# Tuning a nanobody against a DUF4376 protein

The surface this nanobody covers is a patchwork of helix, strand and loop on a DUF4376 domain-containing protein from Rhodobacterales. It mixes greasy side chains with polar groups and exposed backbone.

Target sequence: MSQIDLSALITATQKQESNRLSARDALAQLRWQHETAGLILADGQHIATTRESQSQIANAAMGVQAGLITDPMPWKTLQGWTEFSPVSLLDMATQVSAHVRACFAAERAISAQLEISEDPAALDLQAAFAQALAAGS

Starting nanobody: QVQLQESGGGLVQAGGSLRLSCAASGTIISVNMAGWYRQAPGKEREFVATIDTRGRTAYADSVKGRFTISRDNAKNTVYLQMNSLKPEDTAVYYCAVWEGGDNDADYWGQGTQVTVSS

Here is the predicted structure of the unmutated complex.
Amino acid sequence: MSQIDLSALITATQKQESNRLSARDALAQLRWQHETAGLILADGQHIATTRESQSQIANAAMGVQAGLITDPMPWKTLQGWTEFSPVSLLDMATQVSAHVRACFAAERAISAQLEISEDPAALDLQAAFAQALAAGS
Amino acid sequence: QVQLQESGGGLVQAGGSLRLSCAASGTIISVNMAGWYRQAPGKEREFVATIDTRGRTAYADSVKGRFTISRDNAKNTVYLQMNSLKPEDTAVYYCAVWEGGDNDADYWGQGTQVTVSS
């Protein structure tokens, strides 16, 4: 009786599911990279969008809404130091929120494609993500 | 490992033009944000221009109207067209790329010297 080759017991379905799980992990990483790579605001300011920066922006916006920030405040952008008025802080928070939502919407759309794909490994995640991100803007 | 290679620097007379190129090679996941910084001797590195994947651009006030950043995503290459050059533009110009995760750029080039003579 010949030895059973364990690699030969892996079915096409098991390989397909393994590829789907790997593609979803890579997709989440790609979304995180796009989410955190920074954002050029409509006025041309280049700001950081790391999770820490997102939190600091949200905190500043809450401070404006609570009446705690009433004067322009200094902000370290990726271009250097600048000032943001209370109105500009709220506008920055709005743009950052829209950016993050677009990243997660793109991830959700591609995840849906991966769910029904018969060949998840064939999907070019970077190209698909860029397309989905552009469509949502 | 990703490597950024700048080219196109050199010596030029005031009022002249140069075009810098930055080519990315190696294993790169995504060029989400790219830009140019410059450093004159004895000064801190300063921002010049950035461009995102959507084509939005940001410029330092000192270069607005004279410099234009652009990118060719198919070639993973970023360009800086520098017109109406002034002696104060003399510096080493560095390419920078953000893939995400940090405030700092993930990759920097070695720099290319730009010298503007009066």
């Amino acid at each position: 009786m010949s030895q059973i080759d364990l690699s030969a017991l892996i079915t096409a379905t098991q390989k397909q599911e393994s590829n789907r799980l790997s593609a979803r992990d890579a997709l989440a990483q790609l979304r995180w990279q796009h989410e955190t790579a920074g954002l050029i605001l409509a006025d041309g300011q280049h700001i950081a969008t790391t999770r820490e920066s997102q939190s600091q922006i949200a905190n500043a916006a809450m401070g404006v809404q609570a009446g705690l920030i009433t004067d322009p405040m200094p902000w370290k952008t990726l271009q250097g130091w600048t000032e943001f008025s209370p109105v500009s802080l709220l506008d920055m928070a709005t743009q950052v929120s829209a950016h993050v939502r677009a990243c997660f919407a793109a991830e959700r759309a591609i995840s849906a494609q991966l769910e029904i794909s018969e060949d998840p490994a064939a999907l070019d995640l970077q190209a698909a993500f860029a397309q989905a991100l552009a469509a949502g803007s | 490992q990703v490597q950024l290679q700048e080219s196109g620097g050199g010596l030029v007379q005031a009022g002249g033009s140069l075009r810098l190129s930055c080519a990315a090679s190696g294993t790169i996941i995504s060029v989400n944000m790219a830009g140019w910084y410059r450093q004159a001797p004895g000064k801190e590195r300063e921002f010049v221009a950035t461009i995102d994947t959507r084509g939005r651009t940001a410029y330092a006030d000192s270069v607005k109207g004279r410099f234009t950043i652009s990118r060719d995503n198919a070639k993973n290459t970023v360009y800086l067209q520098m017109n109406s050059l002034k002696p104060e533009d003399t510096a080493v110009y560095y390419c920078a790329v953000w893939e995400g995760g940090d405030n700092d750029a993930d990759y920097w080039g070695q720099g290319t010297q730009v010298t503007v003579s009066s």

Residues are numbered sequentially along each chain, without an antibody numbering scheme. Each mutant is built on the best design so far, called the baseline, and compared with it. All structures and binding effects are computed, and would need experiments to confirm them.

## 1. Ile29His and Thr50Gln

Q: The binder's Ile29, in CDR1, rests against target Gln33 and hydrogen-bonds through its backbone to Gln126. Its Thr50, in CDR2, hydrogen-bonds to target His46. Only predicted gains are kept, so does Ile29His with Thr50Gln qualify?

A: It doesn't; predicted binding goes down. The mutant has no reliable placement on the target. The longer glutamine may overshoot His46, but either substitution could be responsible.

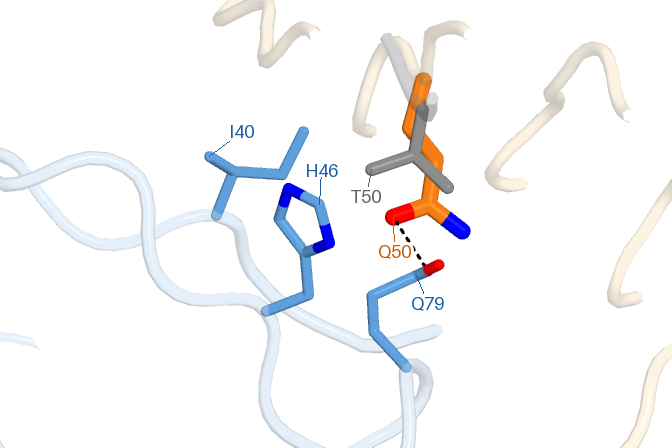
Thr50Gln near target Ile40, His46 and Gln79, with the old side chain gray, the new one orange and target residues blue. Dashes in these pictures mark polar contacts in a single prediction; a bond that most other predictions lack is treated as absent in the text.

## 2. Asn32His and Met33Ile

Q: In CDR1, Asn32 hydrogen-bonds to target His34 and touches Ala37, while Met33 lies across target Gly38, Leu39, Ile40 and His46. Would Asn32His with Met33Ile be expected to raise or lower binding?

A: Lower it, most likely. The binding geometry becomes uncertain. A bulkier ring at 32 or a branched side chain at 33 might fit poorly, and the two effects can't be separated.

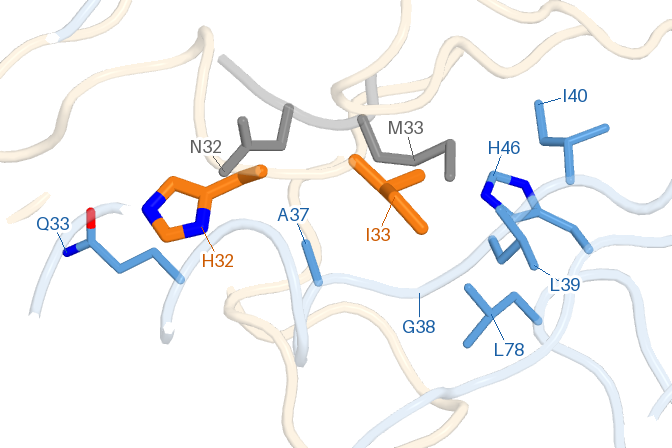
Asn32His and Met33Ile near target Ala37, Gly38, Leu39, Ile40 and His46.

## 3. Val31Leu

Q: Val31, also in CDR1, has no consistent contact with the target. Does Val31Leu make the binder stickier?

A: No, it is predicted to be less sticky. No dependable arrangement emerges, and with no steady contact to lose, the cause in this baseline is unclear.

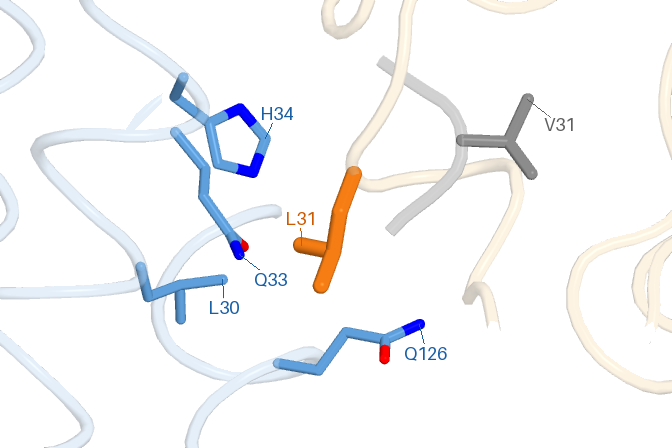
Val31Leu beside target Leu30, Gln33, His34 and Gln126.

## 4. Ile29Thr and Asn103Tyr

Q: Binder Ile29 meets target Gln33 and Gln126, while Asn103, in CDR3, only grazes target Ala48, Thr50, Ser53 and Leu78. Does Ile29Thr with Asn103Tyr earn a place?

A: It doesn't; predicted binding is about flat, so the baseline stays. Tyr103 settles against target Ala48, Lys76, Thr77 and Leu78, while Thr29 touches only Gln126. Binder Asn32 loses its contacts, though Val31 and Asp52 gain some. The gains and losses may simply cancel.

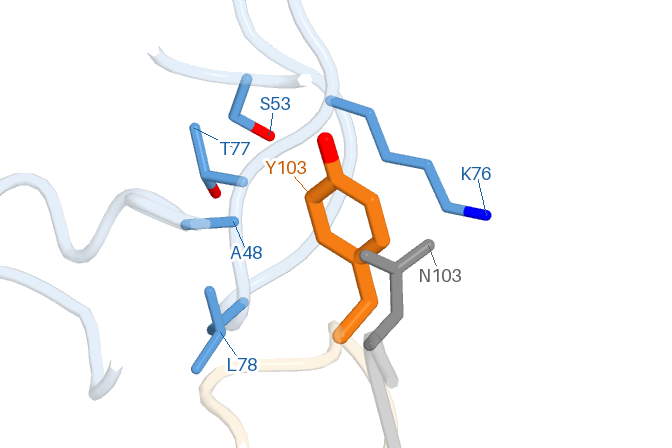
Asn103Tyr near target Ala48, Lys76, Thr77 and Leu78, with the old binder laid onto the new pose.

## 5. Asp52Glu and Thr57Asn

Q: In CDR2, Asp52 sits against target Ile40, and Thr57 brushes Ile40 and Gly44. Which way should Asp52Glu with Thr57Asn move binding?

A: Down, most likely. The model can't place this mutant with confidence. Glutamate keeps the charge but adds length, which may crowd Ile40, although Asn57 could also contribute.

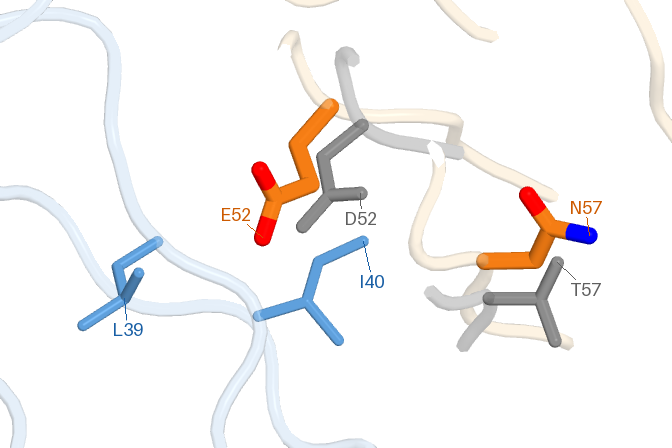
Asp52Glu and Thr57Asn beside target Leu39 and Ile40.

## 6. Ile29Val and Arg54Gly

Q: Binder Ile29 leans on target Gln33, and Arg54, in CDR2, lightly touches target Leu39, His99, Ala102 and Leu133. Is the binder stickier with Ile29Val and Arg54Gly?

A: No, less sticky in the prediction, and its position is unresolved. Both substitutions remove side-chain surface, and glycine may also loosen CDR2.

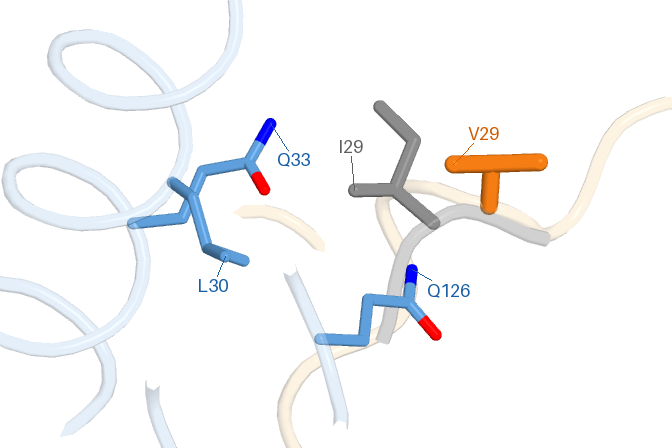
Ile29Val near target Leu30, Gln33 and Gln126.

## 7. Arg54Thr

Q: Binder Arg54 skims target Leu39, His99, Ala102 and Leu133. Does Arg54Thr alone make the cut?

A: It doesn't; computed binding drops, with no trustworthy pose. Threonine, like glycine, lacks arginine's reach and charge, so those light contacts may matter more than they appear to.

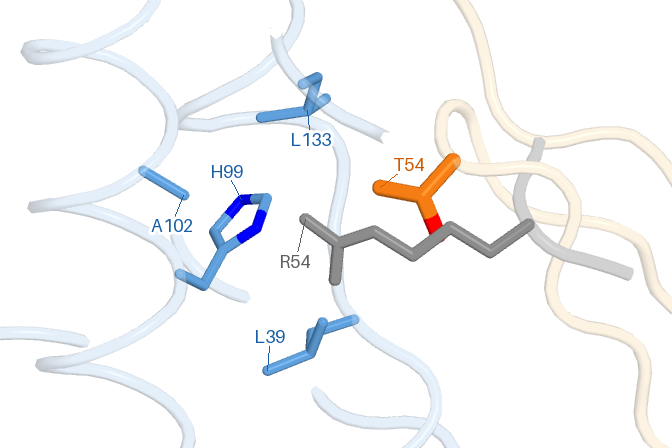
Arg54Thr facing target Leu39, His99, Ala102 and Leu133.

## 8. Ala58Ser

Q: Ala58, in CDR2, nestles against target Ile40 and Gly44. Would Ala58Ser be expected to strengthen or weaken binding?

A: Weaken it, most likely. The complex is too uncertain to show new contacts. A hydroxyl is costly to bury without a hydrogen-bond partner, and perhaps it finds none in this baseline.

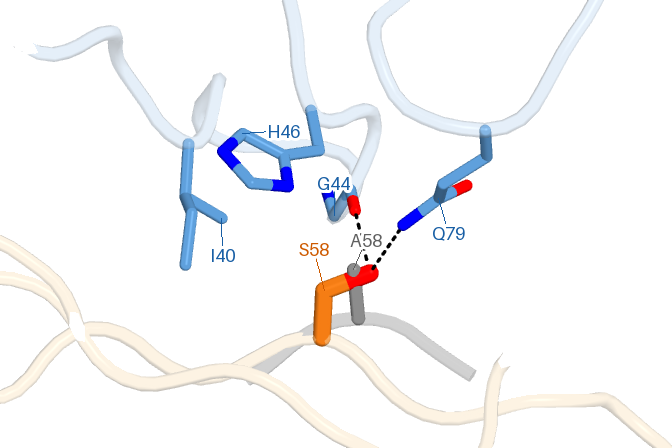
Ala58Ser near target Ile40, Gly44, His46 and Gln79.

## 9. Met33Pro

Q: Binder Met33 stretches over target Gly38, Leu39, Ile40 and His46. Does Met33Pro make the binder stickier?

A: Yes, it is predicted to be stickier, and it becomes the baseline. The nanobody shifts, with Pro33 against target Ala37 and His46. Binder Asn32 lets go of His34 and Ala37, but Asp52 gains a hydrogen bond to the target's Ile40 backbone, Trp98 reaches target Leu78, and Asn103 reaches target Lys76. The compact, rigid proline probably allows a better seating of CDR2 and CDR3.

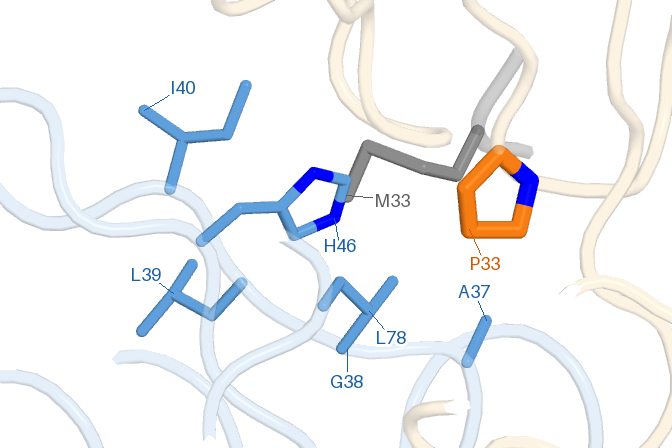
Met33Pro among target Ala37, Gly38, Leu39, Ile40, His46 and Leu78.

## 10. Thr50Tyr and Thr53Val

Q: In CDR2, Thr50 hydrogen-bonds to target His46, and Thr53 grazes target His34 and Ala37. Does Thr50Tyr with Thr53Val qualify?

A: It doesn't; predicted binding falls sharply, leaving no credible placement. Tyrosine may be too large beside His46, and valine removes a hydroxyl at 53. Both mutants that enlarge binder Thr50 fare worse, though neither changes it alone.

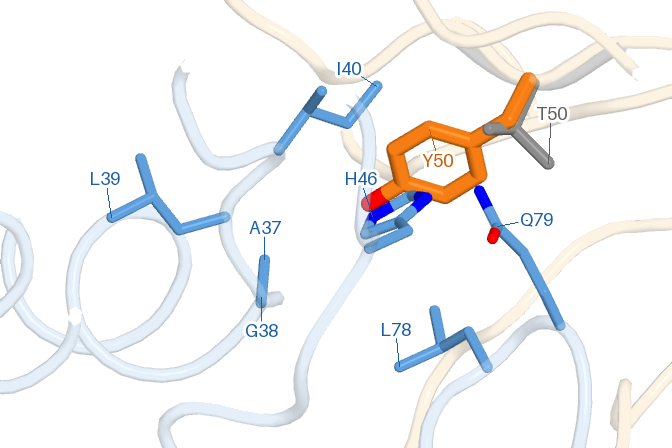
Thr50Tyr near target Ile40, His46, Leu78 and Gln79, with the mutant laid onto the earlier design's pose.

## 11. Trp98Arg

Q: Trp98, in CDR3, lies against target Leu78. Should Trp98Arg raise or lower binding?

A: Lower it, and by a lot, the prediction says. No convincing pose remains. A flexible, charged side chain is probably a poor replacement for an aromatic face against leucine.

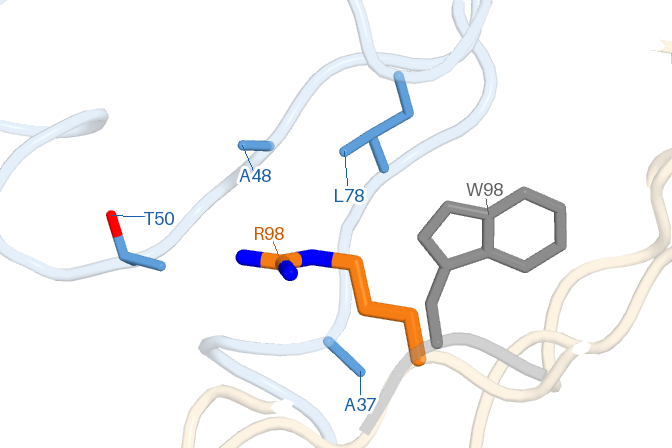
Trp98Arg near target Ala37, Ala48, Thr50 and Leu78.

## 12. Asn103Leu

Q: Binder Asn103 now touches target Lys76, Thr77 and Leu78, and hydrogen-bonds to the Leu78 backbone. Does Asn103Leu make the binder stickier?

A: Yes, stickier by prediction, so it is carried forward. Leu103 keeps those three neighbors and adds target Ala48, while binder Phe47 gains contact with target Leu78 and binder Thr50 with Ile40. Nonpolar packing apparently outweighs the lost polar links: Asn103's own hydrogen bond, another from binder Tyr37 to the Leu78 backbone, and the salt bridge from binder Asp104 to Lys76.

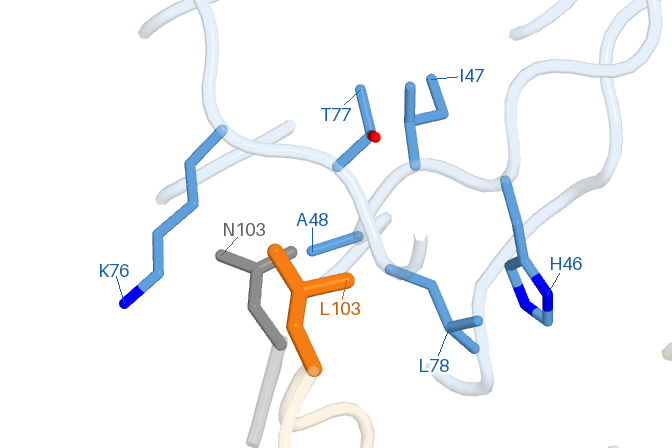
Asn103Leu beside target Ala48, Lys76, Thr77 and Leu78.

## 13. Ala58Ser

Q: Binder Ala58 still sits against target Ile40 and Gly44, in a baseline that now carries Pro33 and Leu103. Does Ala58Ser qualify here?

A: It qualifies; predicted binding goes up, and the baseline takes it on. Ser58 keeps both contacts and hydrogen-bonds to target Gln79 and the Gly44 backbone. Binder Val31 also meets target Gln126. The same substitution scores worse in mutant 8, so the intervening changes may have brought the hydroxyl within reach of its partners.

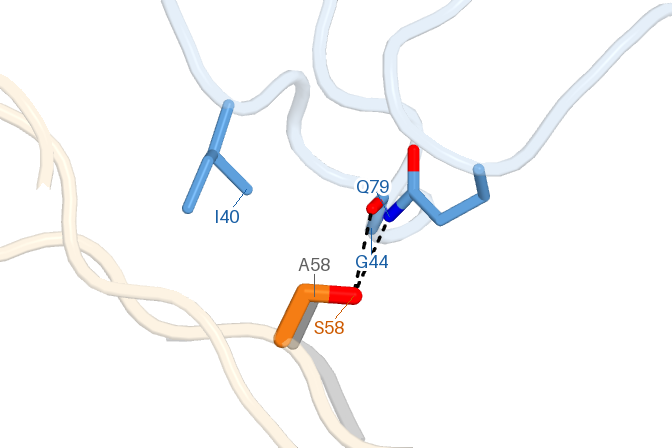
Ala58Ser with target Ile40, Gly44 and Gln79.

## 14. Val31Leu and Asn32Ser

Q: Binder Val31 now touches target Gln126, while Asn32 has no lasting contact. Would Val31Leu with Asn32Ser be expected to raise or lower binding?

A: Raise it, most likely, and both join the baseline. Leu31 meets target Leu30, a natural nonpolar pairing, while Ser32 has no steady partner. Binder Ile28 picks up target Gln126 and Arg54 hydrogen-bonds to the target's Leu133 backbone, though Thr53 loses its packing with His34. Val31Leu alone does worse in mutant 3, so the difference may lie in Ser32 or the substitutions adopted since.

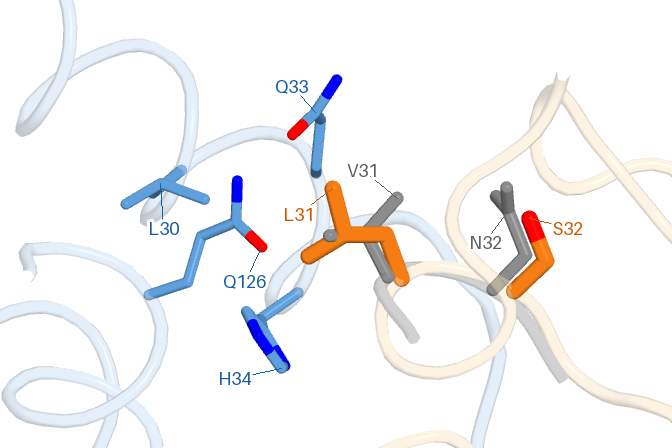
Val31Leu and Asn32Ser near target Leu30, Gln33, His34 and Gln126.

## 15. Trp98Phe

Q: Binder Trp98 still rests on target Leu78. Is the binder stickier with Trp98Phe?

A: No, about equally sticky in the model, so tryptophan stays. Phe98 keeps the Leu78 contact. Set beside the arginine result, this suggests that a nonpolar ring matters more than its exact size.

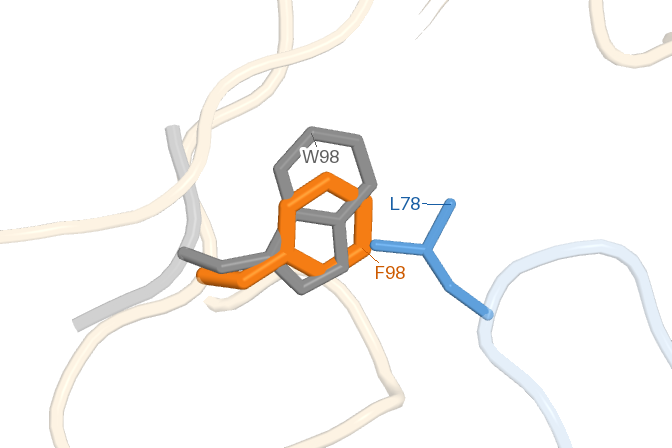
Trp98Phe against target Leu78.

## 16. Gly100Asp and Leu103Ile

Q: In CDR3, Gly100 brushes target Thr50, and Leu103 contacts target Ile47, Ala48, Lys76, Thr77 and Leu78. Does Gly100Asp with Leu103Ile make the cut?

A: It does; predicted binding rises, and both are kept. Asp100 still only brushes target Thr50, and Ile103 retains Ala48, Lys76 and Thr77. Binder Pro33 gains target Leu78 and binder Thr50 hydrogen-bonds to Gln79, while the binder's Ile28, Phe47 and Thr50 each lose a packing contact. These exchanges don't clearly explain the gain, and neither substitution can claim it alone.

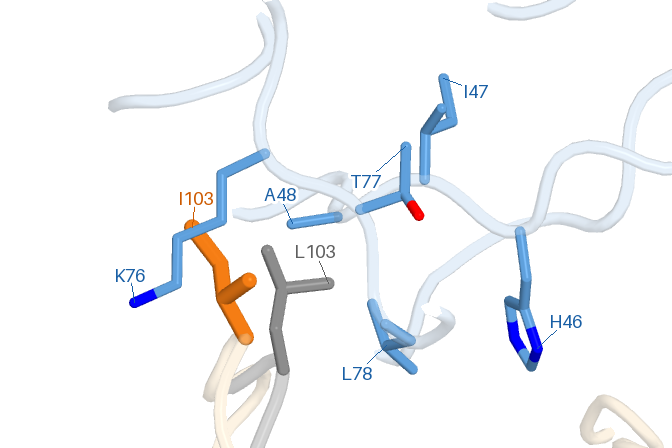
Leu103Ile near target Ile47, Ala48, Lys76, Thr77 and Leu78.

## What this target wants

The best design is mutant 16, with a confidently modelled interface and far better predicted binding than the start. It carries Val31Leu, Asn32Ser, Met33Pro, Ala58Ser, Gly100Asp and Asn103Ile.

Final nanobody: QVQLQESGGGLVQAGGSLRLSCAASGTIISLSPAGWYRQAPGKEREFVATIDTRGRTSYADSVKGRFTISRDNAKNTVYLQMNSLKPEDTAVYYCAVWEDGDIDADYWGQGTQVTVSS

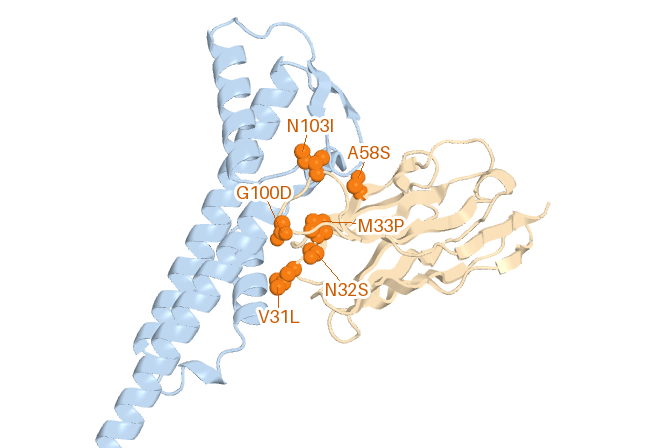
The whole final complex, with the target pale blue, the binder pale orange and side chains that differ from the start as orange spheres.

The predictions favor nonpolar cover around target Leu78: proline at binder position 33, an aromatic ring at 98, and leucine or isoleucine at 103, against Ala48, Lys76 and Thr77. Polar links complete this patch in the final model, where binder Tyr37 again bonds to the Leu78 backbone and Asp104 pairs with Lys76.

In CDR2, they favor side chains that hydrogen-bond at the right length. The short Thr50, Asp52, Thr53 and Ser58 engage target His46, the Ile40 backbone, His34, Gln79 and the Gly44 backbone. The long Arg54 reaches target His99 and Leu133, and Arg56 reaches the Ile40 backbone.

The predictions argue against arginine at binder position 98 and a short side chain at 54. More tentatively, since those substitutions come in pairs, they disfavor larger residues at 50 and 52. They also warn against judging a substitution out of context: Ser58 and Leu31 both lose on the starting nanobody, yet both belong to the best design.